# Shaping a nanobody against a PIN domain nuclease

The target was a PIN domain nuclease from Rhodopirellula bahusiensis, possibly one domain of a larger protein. The binding site was mostly helical, with a loop and a strand also contributing.

Target sequence: MQVLCDTNILVRLANPGDPKHDLTLNALARLSKDGHKRVLVPQCLYEYHVVVTRPVQDNGLGLSGTRAIADIDQLIAINHLMDDEPGIFQKWKSTVGQFKVIGKQAHDARLVAAMDHHGLTCLLTFNDKHFKRFTHLRIVTPDDVVNGGLSGKEK

Starting nanobody (VHH): QVQLVESGGRLVQTGGSLRLSCAASGDAFSVFPMGWFRQAPGKEREFVAAIMFLGGGTYYADSVAGRFTISRDNAKNTVALQMNSLKPEDTAIYYCAAAKSAERIRRADYWGQGTQVTVSS

The two are predicted to dock like this:
């Protein structure tokens, strides 16, 4: 199964000092062990760059731009990147209207639009509550994956 | 089945250079910290070098710092150890290793079978 990895997965993977770092490592390794394909979209990489280059006092990692680009290259090397394509904007506009999305939730709706465009149905994230309204999606957390993989969720 | 397979060990003269490679089977190790350990005859296995998947940089034992360089090619799922200015005391079986935790790379969870490096005077 193709599983989209949300930005908060990638950021924790980049920070060995994060209390969720080892959980994140083992969740990603479990997906690969079970034959699933980890997927990225550009939005998650743009957001990765923002978070990891933000100063530590502003809830970032304080990385240089050079290191952040090197990290993005490594992420693309081992994951399947599904690039932006025409049509994602129209799906986003439709999604925002249909689900009455406001404020920062528009960024979550953009991720959902990219998933719908690429035929992706499974999202790995720590922010499962943010996606509850999108009931056509399978939302899994790193804890779900480590404890049971995608067992019983195959389609 | 997760496997680490080392290659590149051989006989080399003092002051020479050598590049070891480690291939990991499957994608299970792609995000794990990886490293190299070595064991000389009659001695305990010792840490040599480690590399993180992202942003984490590299770590070296004091005895090899400045002479050895660890690198990682995540697309090929390989880790390499470039060994320069080799000394007879570098003679050992070199083991590729991986860990499920950044803190555990110095004790490692997975081991290769090893490759022999011999440095002659």
């Amino acid at each position: 199964m193709q599983v989209l990895c949300d930005t908060n997965i990638l950021v924790r993977l980049a920070n060995p000092g994060d209390p969720k770092h080892d959980l994140t490592l083992n969740a990603l390794a479990r997906l690969s062990k079970d034959g699933h394909k980890r997927v990225l979209v550009p939005q998650c990489l743009y957001e990765y760059h923002v978070v990891v280059t933000r100063p530590v006092q502003d809830n970032g990692l304080g990385l240089s731009g050079t290191r952040a680009i090197a990290d993005i290259d490594q992420l693309i090397a081992i994951n399947h990147l599904m690039d932006d394509e025409p049509g994602i904007f129209q799906k986003w506009k439709s999604t925002v209207g249909q689900f009455k999305v406001i404020g920062k939730q528009a960024h979550d709706a953009r991720l959902v639009a990219a998933m719908d465009h690429h035929g992706l149905t499974c999202l790995l994230t720590f922010n499962d509550k943010h996606f509850k309204r999108f009931t056509h999606l399978r939302i899994v957390t790193p804890d779900d994956v480590v404890n049971g993989g995608l067992s019983g969720k195959e389609k | 089945q997760v496997q680490l397979v080392e290659s590149g060990g051989r006989l080399v003269q003092t002051g020479g250079s050598l590049r070891l490679s480690c291939a990991a089977s499957g994608d299970a190790f792609s995000v794990f910290p990886m490293g190299w350990f070595r064991q000389a005859p009659g001695k305990e296995r010792e840490f040599v070098a480690a590399i993180m998947f992202l942003g984490g940089g590299t770590y070296y034992a004091d005895s090899v710092a400045g002479r050895f360089t660890i690198s990682r090619d995540n697309a090929k799922n390989t880790v390499a150890l470039q060994m320069n200015s080799l000394k007879p005391e570098d003679t050992a079986i070199y083991y590729c290793a991986a860990a499920k935790s950044a803190e555990r790379i110095r004790r490692a969870d997975y081991w290769g079978q090893g490759t022999q490096v011999t440095v002659s005077s």

All structures and binding outcomes here came from computation, not experiment. Numbering runs sequentially along each chain and follows no antibody scheme.

In the starting model, the binder's CDR1 and CDR2 loops covered the target's nonpolar Leu13, Leu25, Leu28, Leu75 and Ile78, while CDR3 hydrogen-bonded to target Asp22 and Asn26. Each step mutated the parent, meaning the best design so far, and only gains were carried forward.

## CDR1 and CDR3 along a shared helix

Step 1 changed binder Ala28 to Ser and Lys100 to His, giving a predicted loss. Ala28 had grazed target Ala29 and Ser32, and the backbone of Lys100 had hydrogen-bonded to target Asn26. The variant could not be placed reliably, so its contacts offered no explanation.

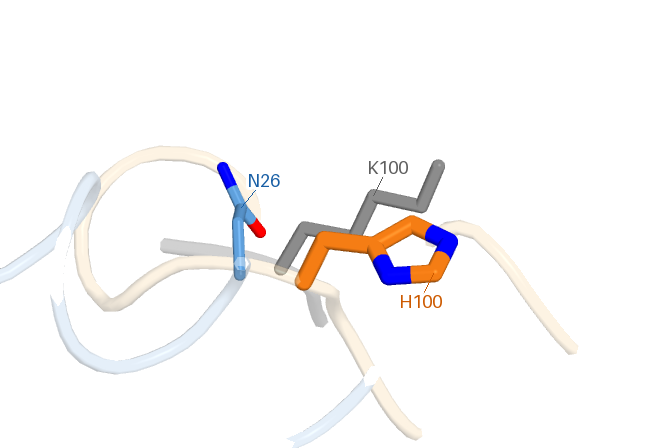
Lys100 to His beside target Asn26, with the old side chain gray, the new one orange and target residues blue. In every panel, a dashed line is a polar contact in that particular model; the text goes by what most predictions agree on, which may be fewer bonds.

Step 2 combined Asp27 to Ala, Phe32 to Ile, Lys100 to Trp and Ala102 to Ile, for a predicted loss. Phe32 had rested on target Leu25 and Ala29, whereas Asp27 and Ala102 had made only glancing contacts. With an uncertain pose, no single mutation could be blamed.

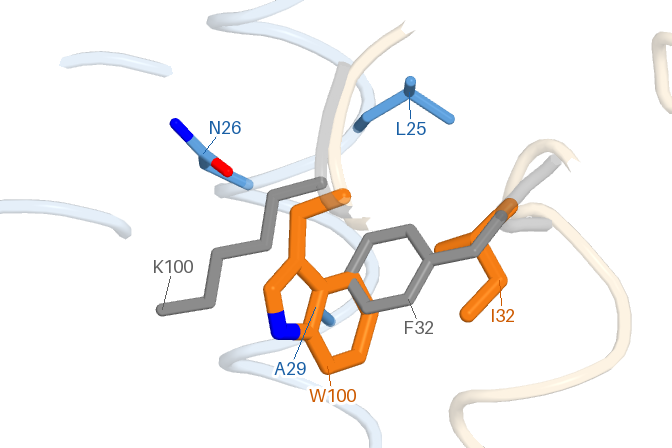
Lys100 to Trp and Phe32 to Ile, with target Leu25, Asn26 and Ala29.

## CDR2 and its surroundings

In step 3, Phe32 to Leu and Gly55 to Leu produced a predicted loss. The backbone of Gly55 had hydrogen-bonded to target Arg67 and Asp71. Glycine allows backbone shapes that strain other residues, which may have mattered, but the mutations came together and left no trustworthy pose.

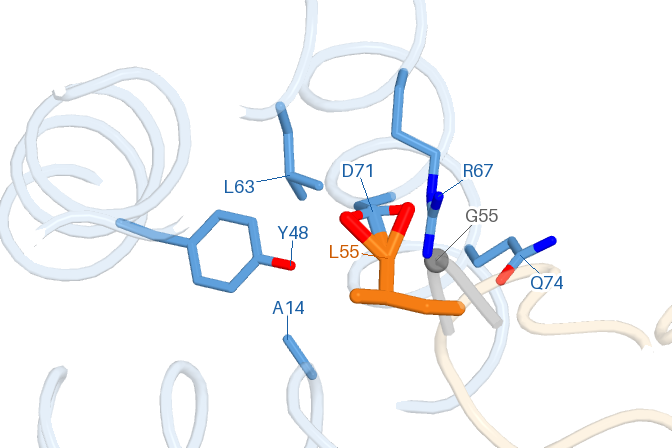
Gly55 to Leu near target Arg67, Asp71 and Gln74.

Step 4 made one mutation, Leu54 to Tyr, and a predicted loss followed. The leucine had nestled among target Leu13, Ala14, Asp71 and Leu75. A larger, rigid ring with a polar tip may have fitted poorly, although the new arrangement remained uncertain.

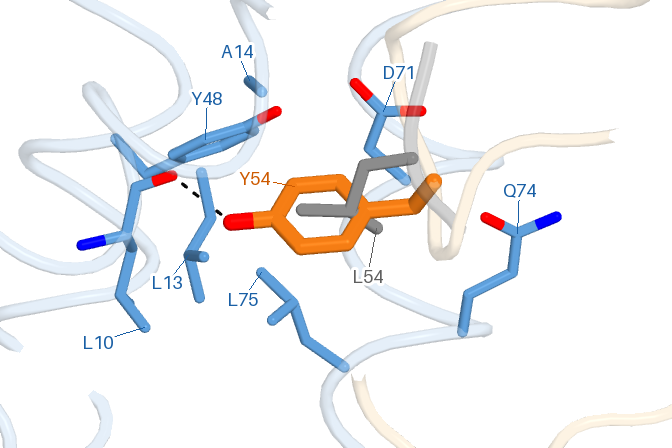
Leu54 to Tyr among target Leu13, Ala14, Asp71 and Leu75.

Gly57 to Ile, in step 5, brought a large predicted gain. Glycine had made no lasting contact, whereas isoleucine lay against target Pro16. Covering that nonpolar ring probably outweighed the contact that binder Leu54 lost with target Ala14. Ile57 entered the parent.

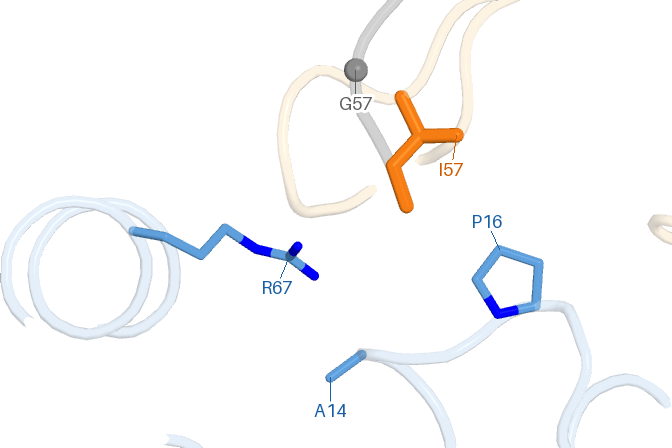
Gly57 to Ile, with target Ala14, Pro16 and Arg67.

## The CDR2 and CDR3 sides of the site

Step 6 introduced Phe32 to Tyr, Leu54 to Phe, Ser101 to Thr and Glu103 to Ser, and the predicted loss was large. Leu54 had sat against target Leu13, Asp71, Gln74 and Leu75, and Ser101 had hydrogen-bonded to target Asp22. No dependable pose emerged. The result was consistent with a poor aromatic fit at position 54 but did not isolate it.

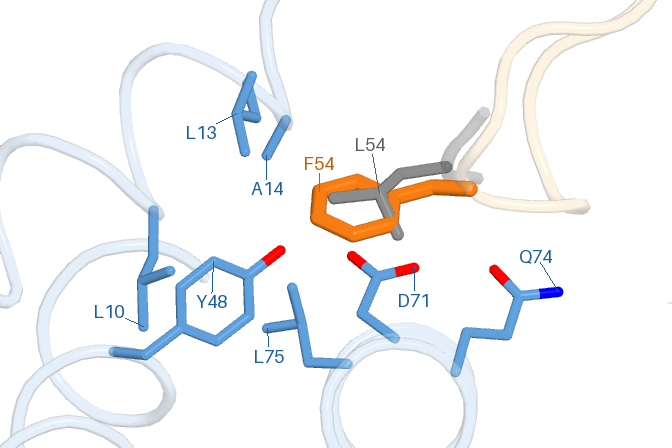
Leu54 to Phe among target Leu13, Asp71, Gln74 and Leu75.

Step 7 paired Gly55 to Tyr with Ala102 to Leu, for a large predicted loss. Both small residues had made backbone hydrogen bonds, Gly55 to target Asp71 and Ala102 to target Asp22, and Ala102 had also touched target Pro16. Added bulk may have prevented these close approaches, though the variant's placement was unresolved.

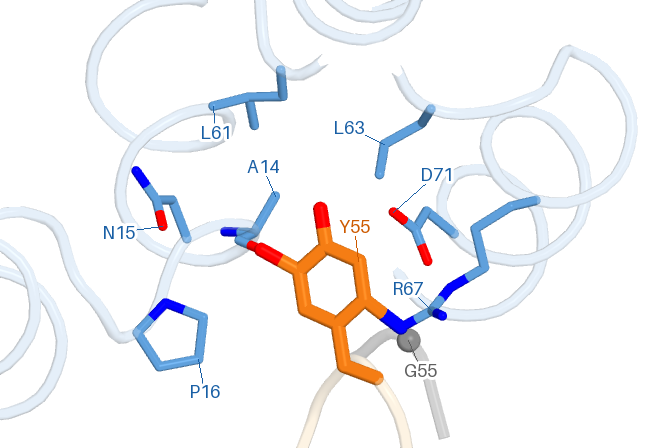
Gly55 to Tyr near target Ala14, Pro16, Arg67 and Asp71.

With Asp27 to Leu and Ser101 to Asp, step 8 gave a large predicted loss. Asp27 had only brushed target Ser32, while Ser101 had hydrogen-bonded to target Asp22. A second carboxylate there could repel Asp22, but there was no reliable pose to support this inference.

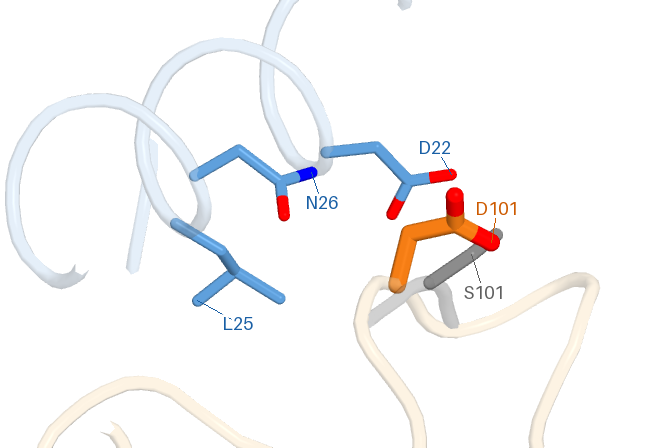
Ser101 to Asp, laid onto the parent's pose, with target Asp22, Leu25 and Asn26.

Step 9 made Phe53 to Tyr, Leu54 to Val, Ile57 to Val and Ser101 to Lys, resulting in a large predicted loss. The three CDR2 residues had covered target Leu13, Pro16, Leu75 and Ile78. Shorter valines might have loosened that packing, and the serine hydroxyl facing target Asp22 was gone, but the model was too uncertain to show a cause.

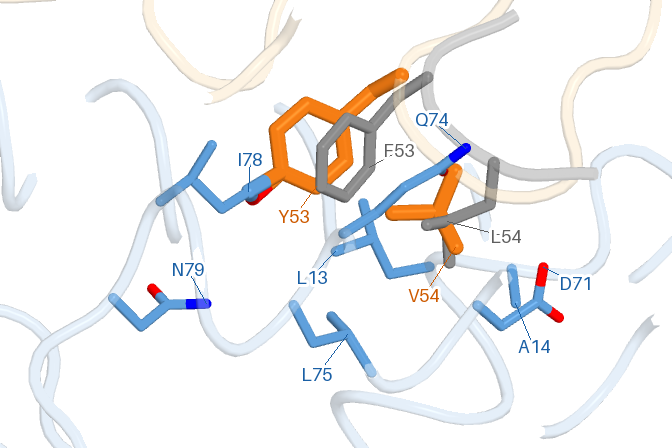
Leu54 to Val and Phe53 to Tyr, with target Leu13, Leu75 and Ile78.

## The charged rim and the proline loop

In step 10, Ser30 to Asp, Lys100 to Glu and Glu103 to Lys yielded a predicted gain. Asp30 turned a hydrogen bond with target Arg38 into a salt bridge, and Glu100 kept the backbone bond to target Asn26. Lys103 made only faint contacts but removed a negative charge near target Asp22. Better charge matching plausibly helped, and all three mutations passed into the parent.

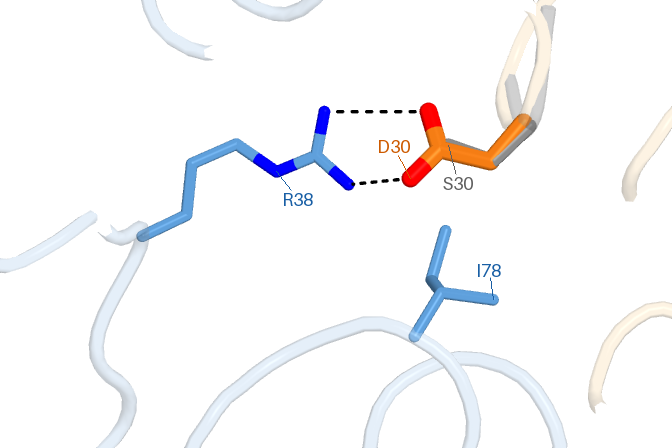
Ser30 to Asp beside target Arg38 and Ile78.

Step 11 returned Ile57 to Gly and changed Ala102 to Lys, at a predicted loss. Lys102 preserved alanine's contacts, but position 57 no longer reached target Pro16. Other packing shifted, and hydrogen bonds to target Asn26 and Gln74 disappeared. Given step 5, removing the isoleucine was the likelier cause.

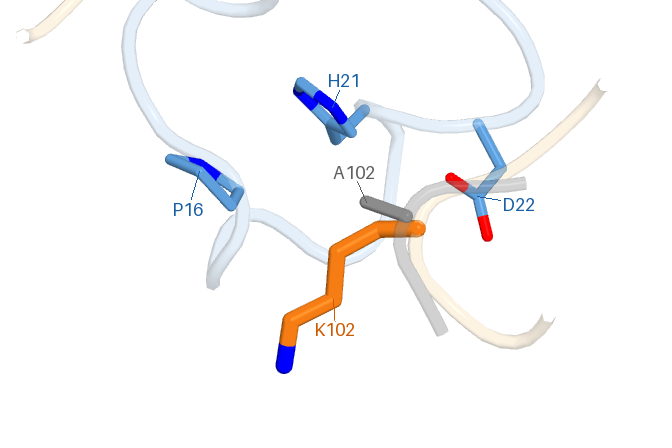
Ala102 to Lys, with target Pro16, His21 and Asp22.

## The helix from Asp22 to Lys33

Step 12 combined Ala28 to Ile, Asp30 to Ser, Phe32 to Leu and Phe53 to Gln, and the predicted gain was large. Where alanine had met only target Ala29, Ile28 also reached Ser32 and Lys33, with a backbone hydrogen bond to Ser32. Ser30 returned to hydrogen-bonding with target Arg38, while binder Asp27 took over the salt bridge and bonded to target Ser32. Leu32 made lighter contact than phenylalanine had, and Gln53 traded target Leu75 and Ile78 for Leu13.

The broader CDR1 contact was a plausible cause, though none was isolated. All four mutations were kept, including Leu32, which had been part of a loss in step 3.

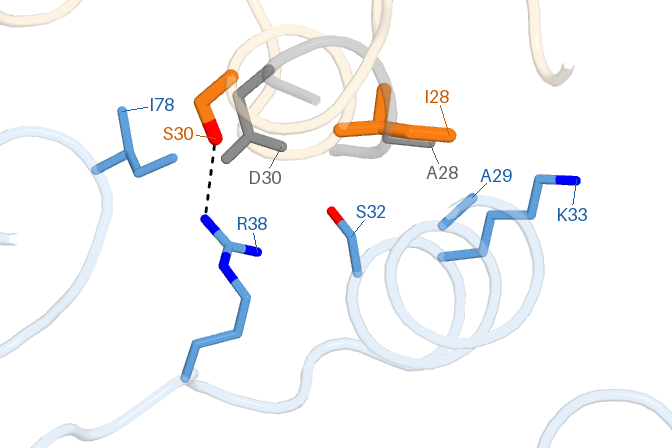
Ala28 to Ile and Asp30 to Ser, with target Ala29, Ser32, Lys33, Arg38 and Ile78.

Ala99 to Trp and Glu100 to Leu gave step 13 a predicted gain. In this parent, Glu100 had formed a salt bridge with target Lys33. Leu100 instead leaned on target Leu25, with its backbone bonded to Asn26, and Trp99 skimmed Leu25 where alanine had made no steady contact. Burying nonpolar surface may have been worth more than the ion pair. Both mutations were retained.

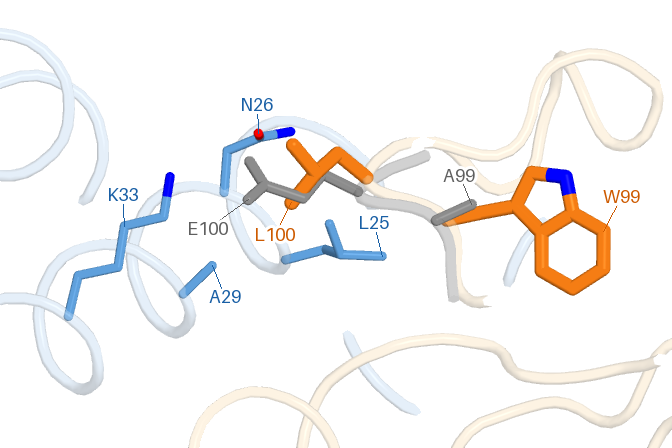
Glu100 to Leu and Ala99 to Trp, with target Leu25, Asn26, Ala29 and Lys33.

Step 14 changed Val31 to Leu, Ala102 to Leu and Lys103 to Arg, with a large predicted loss. Leu31 kept valine's contacts with target Leu28 and Arg38, and Arg103 gained a salt bridge to target Asp22. However, Leu102 lost alanine's hold on target Pro16 and Asp22, and Leu100 lost its bond to target Asn26. Extra bulk may have displaced CDR3, costing more than the salt bridge supplied.

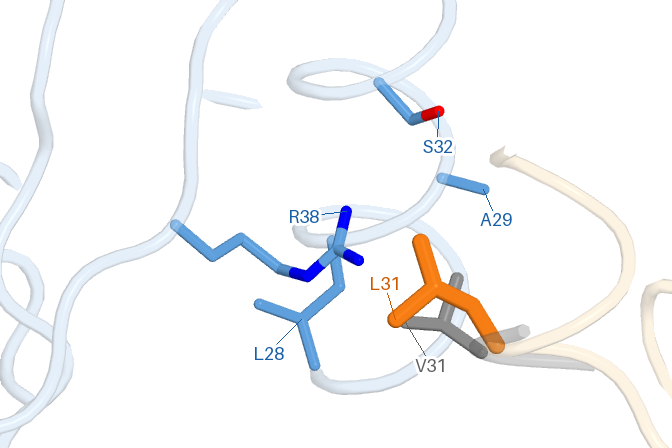
Val31 to Leu among target Leu28, Ala29, Ser32 and Arg38.

In step 15, Ile28 to Tyr and Leu100 to Tyr led to a large predicted loss. Tyr28 still touched target Ala29 and Lys33 but gave up both packing and hydrogen bonding with Ser32. Tyr100 kept its backbone bond but shifted its packing from target Leu25 to Asn26, and binder Leu32 also left Leu25. Aliphatic side chains seemed to fit this helix better at one or both positions.

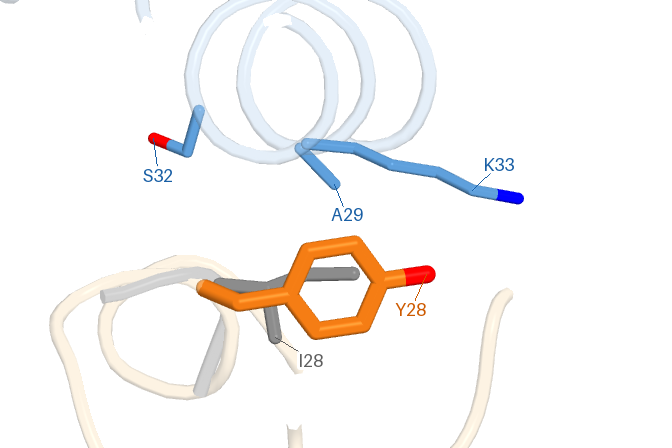
Ile28 to Tyr beside target Ala29, Ser32 and Lys33.

Step 16 tested Ser101 to Arg alone, and the outcome was a predicted loss. Serine had hydrogen-bonded to target Asp22, which arginine scarcely contacted despite its opposite charge. The position apparently suited a short hydrogen-bond donor better than a long cation.

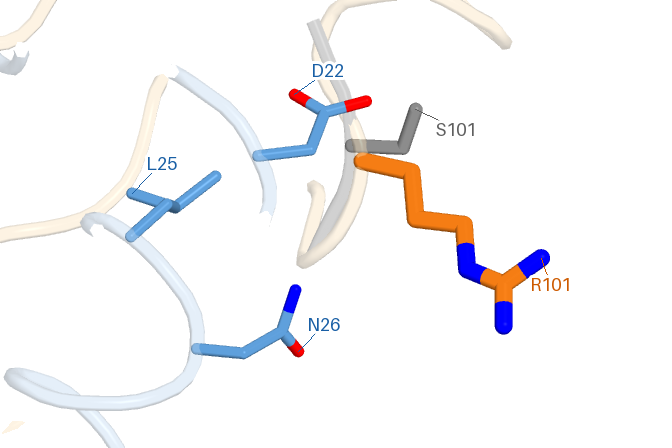
Ser101 to Arg, with target Asp22, Leu25 and Asn26.

## The whole interface

The best design came from step 13, with a confidently modelled interface and a large predicted gain over the start. It carried Ala28 to Ile, Phe32 to Leu, Phe53 to Gln, Gly57 to Ile, Ala99 to Trp, Lys100 to Leu and Glu103 to Lys.

Final sequence: QVQLVESGGRLVQTGGSLRLSCAASGDIFSVLPMGWFRQAPGKEREFVAAIMQLGGITYYADSVAGRFTISRDNAKNTVALQMNSLKPEDTAIYYCAAWLSAKRIRRADYWGQGTQVTVSS

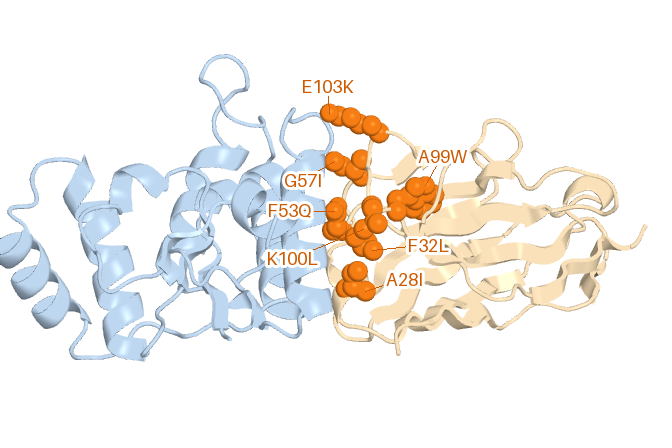
The final complex, with the target pale blue, the binder pale orange and side chains that differ from the start as orange spheres.

The predictions favored branched aliphatic side chains at the binder's main packing positions: Ile57 on target Pro16, Leu54 near target Leu75, Ile28 along target Ala29, Ser32 and Lys33, and Leu100 on target Leu25. Around these they favored short polar partners, with Ser101 facing target Asp22 and Asp27 facing target Arg38. Small residues, Gly55 and Ala102, were preferred where the binder's backbone came close to the target.

Single mutations supported the choices at binder positions 54, 57 and 101, while the rest were inferred from combined changes. On that evidence, the predictions argued against aromatic rings at 28, 54 and 100, added bulk at 55 and 102, glycine at 57, and a charge of either sign at 101.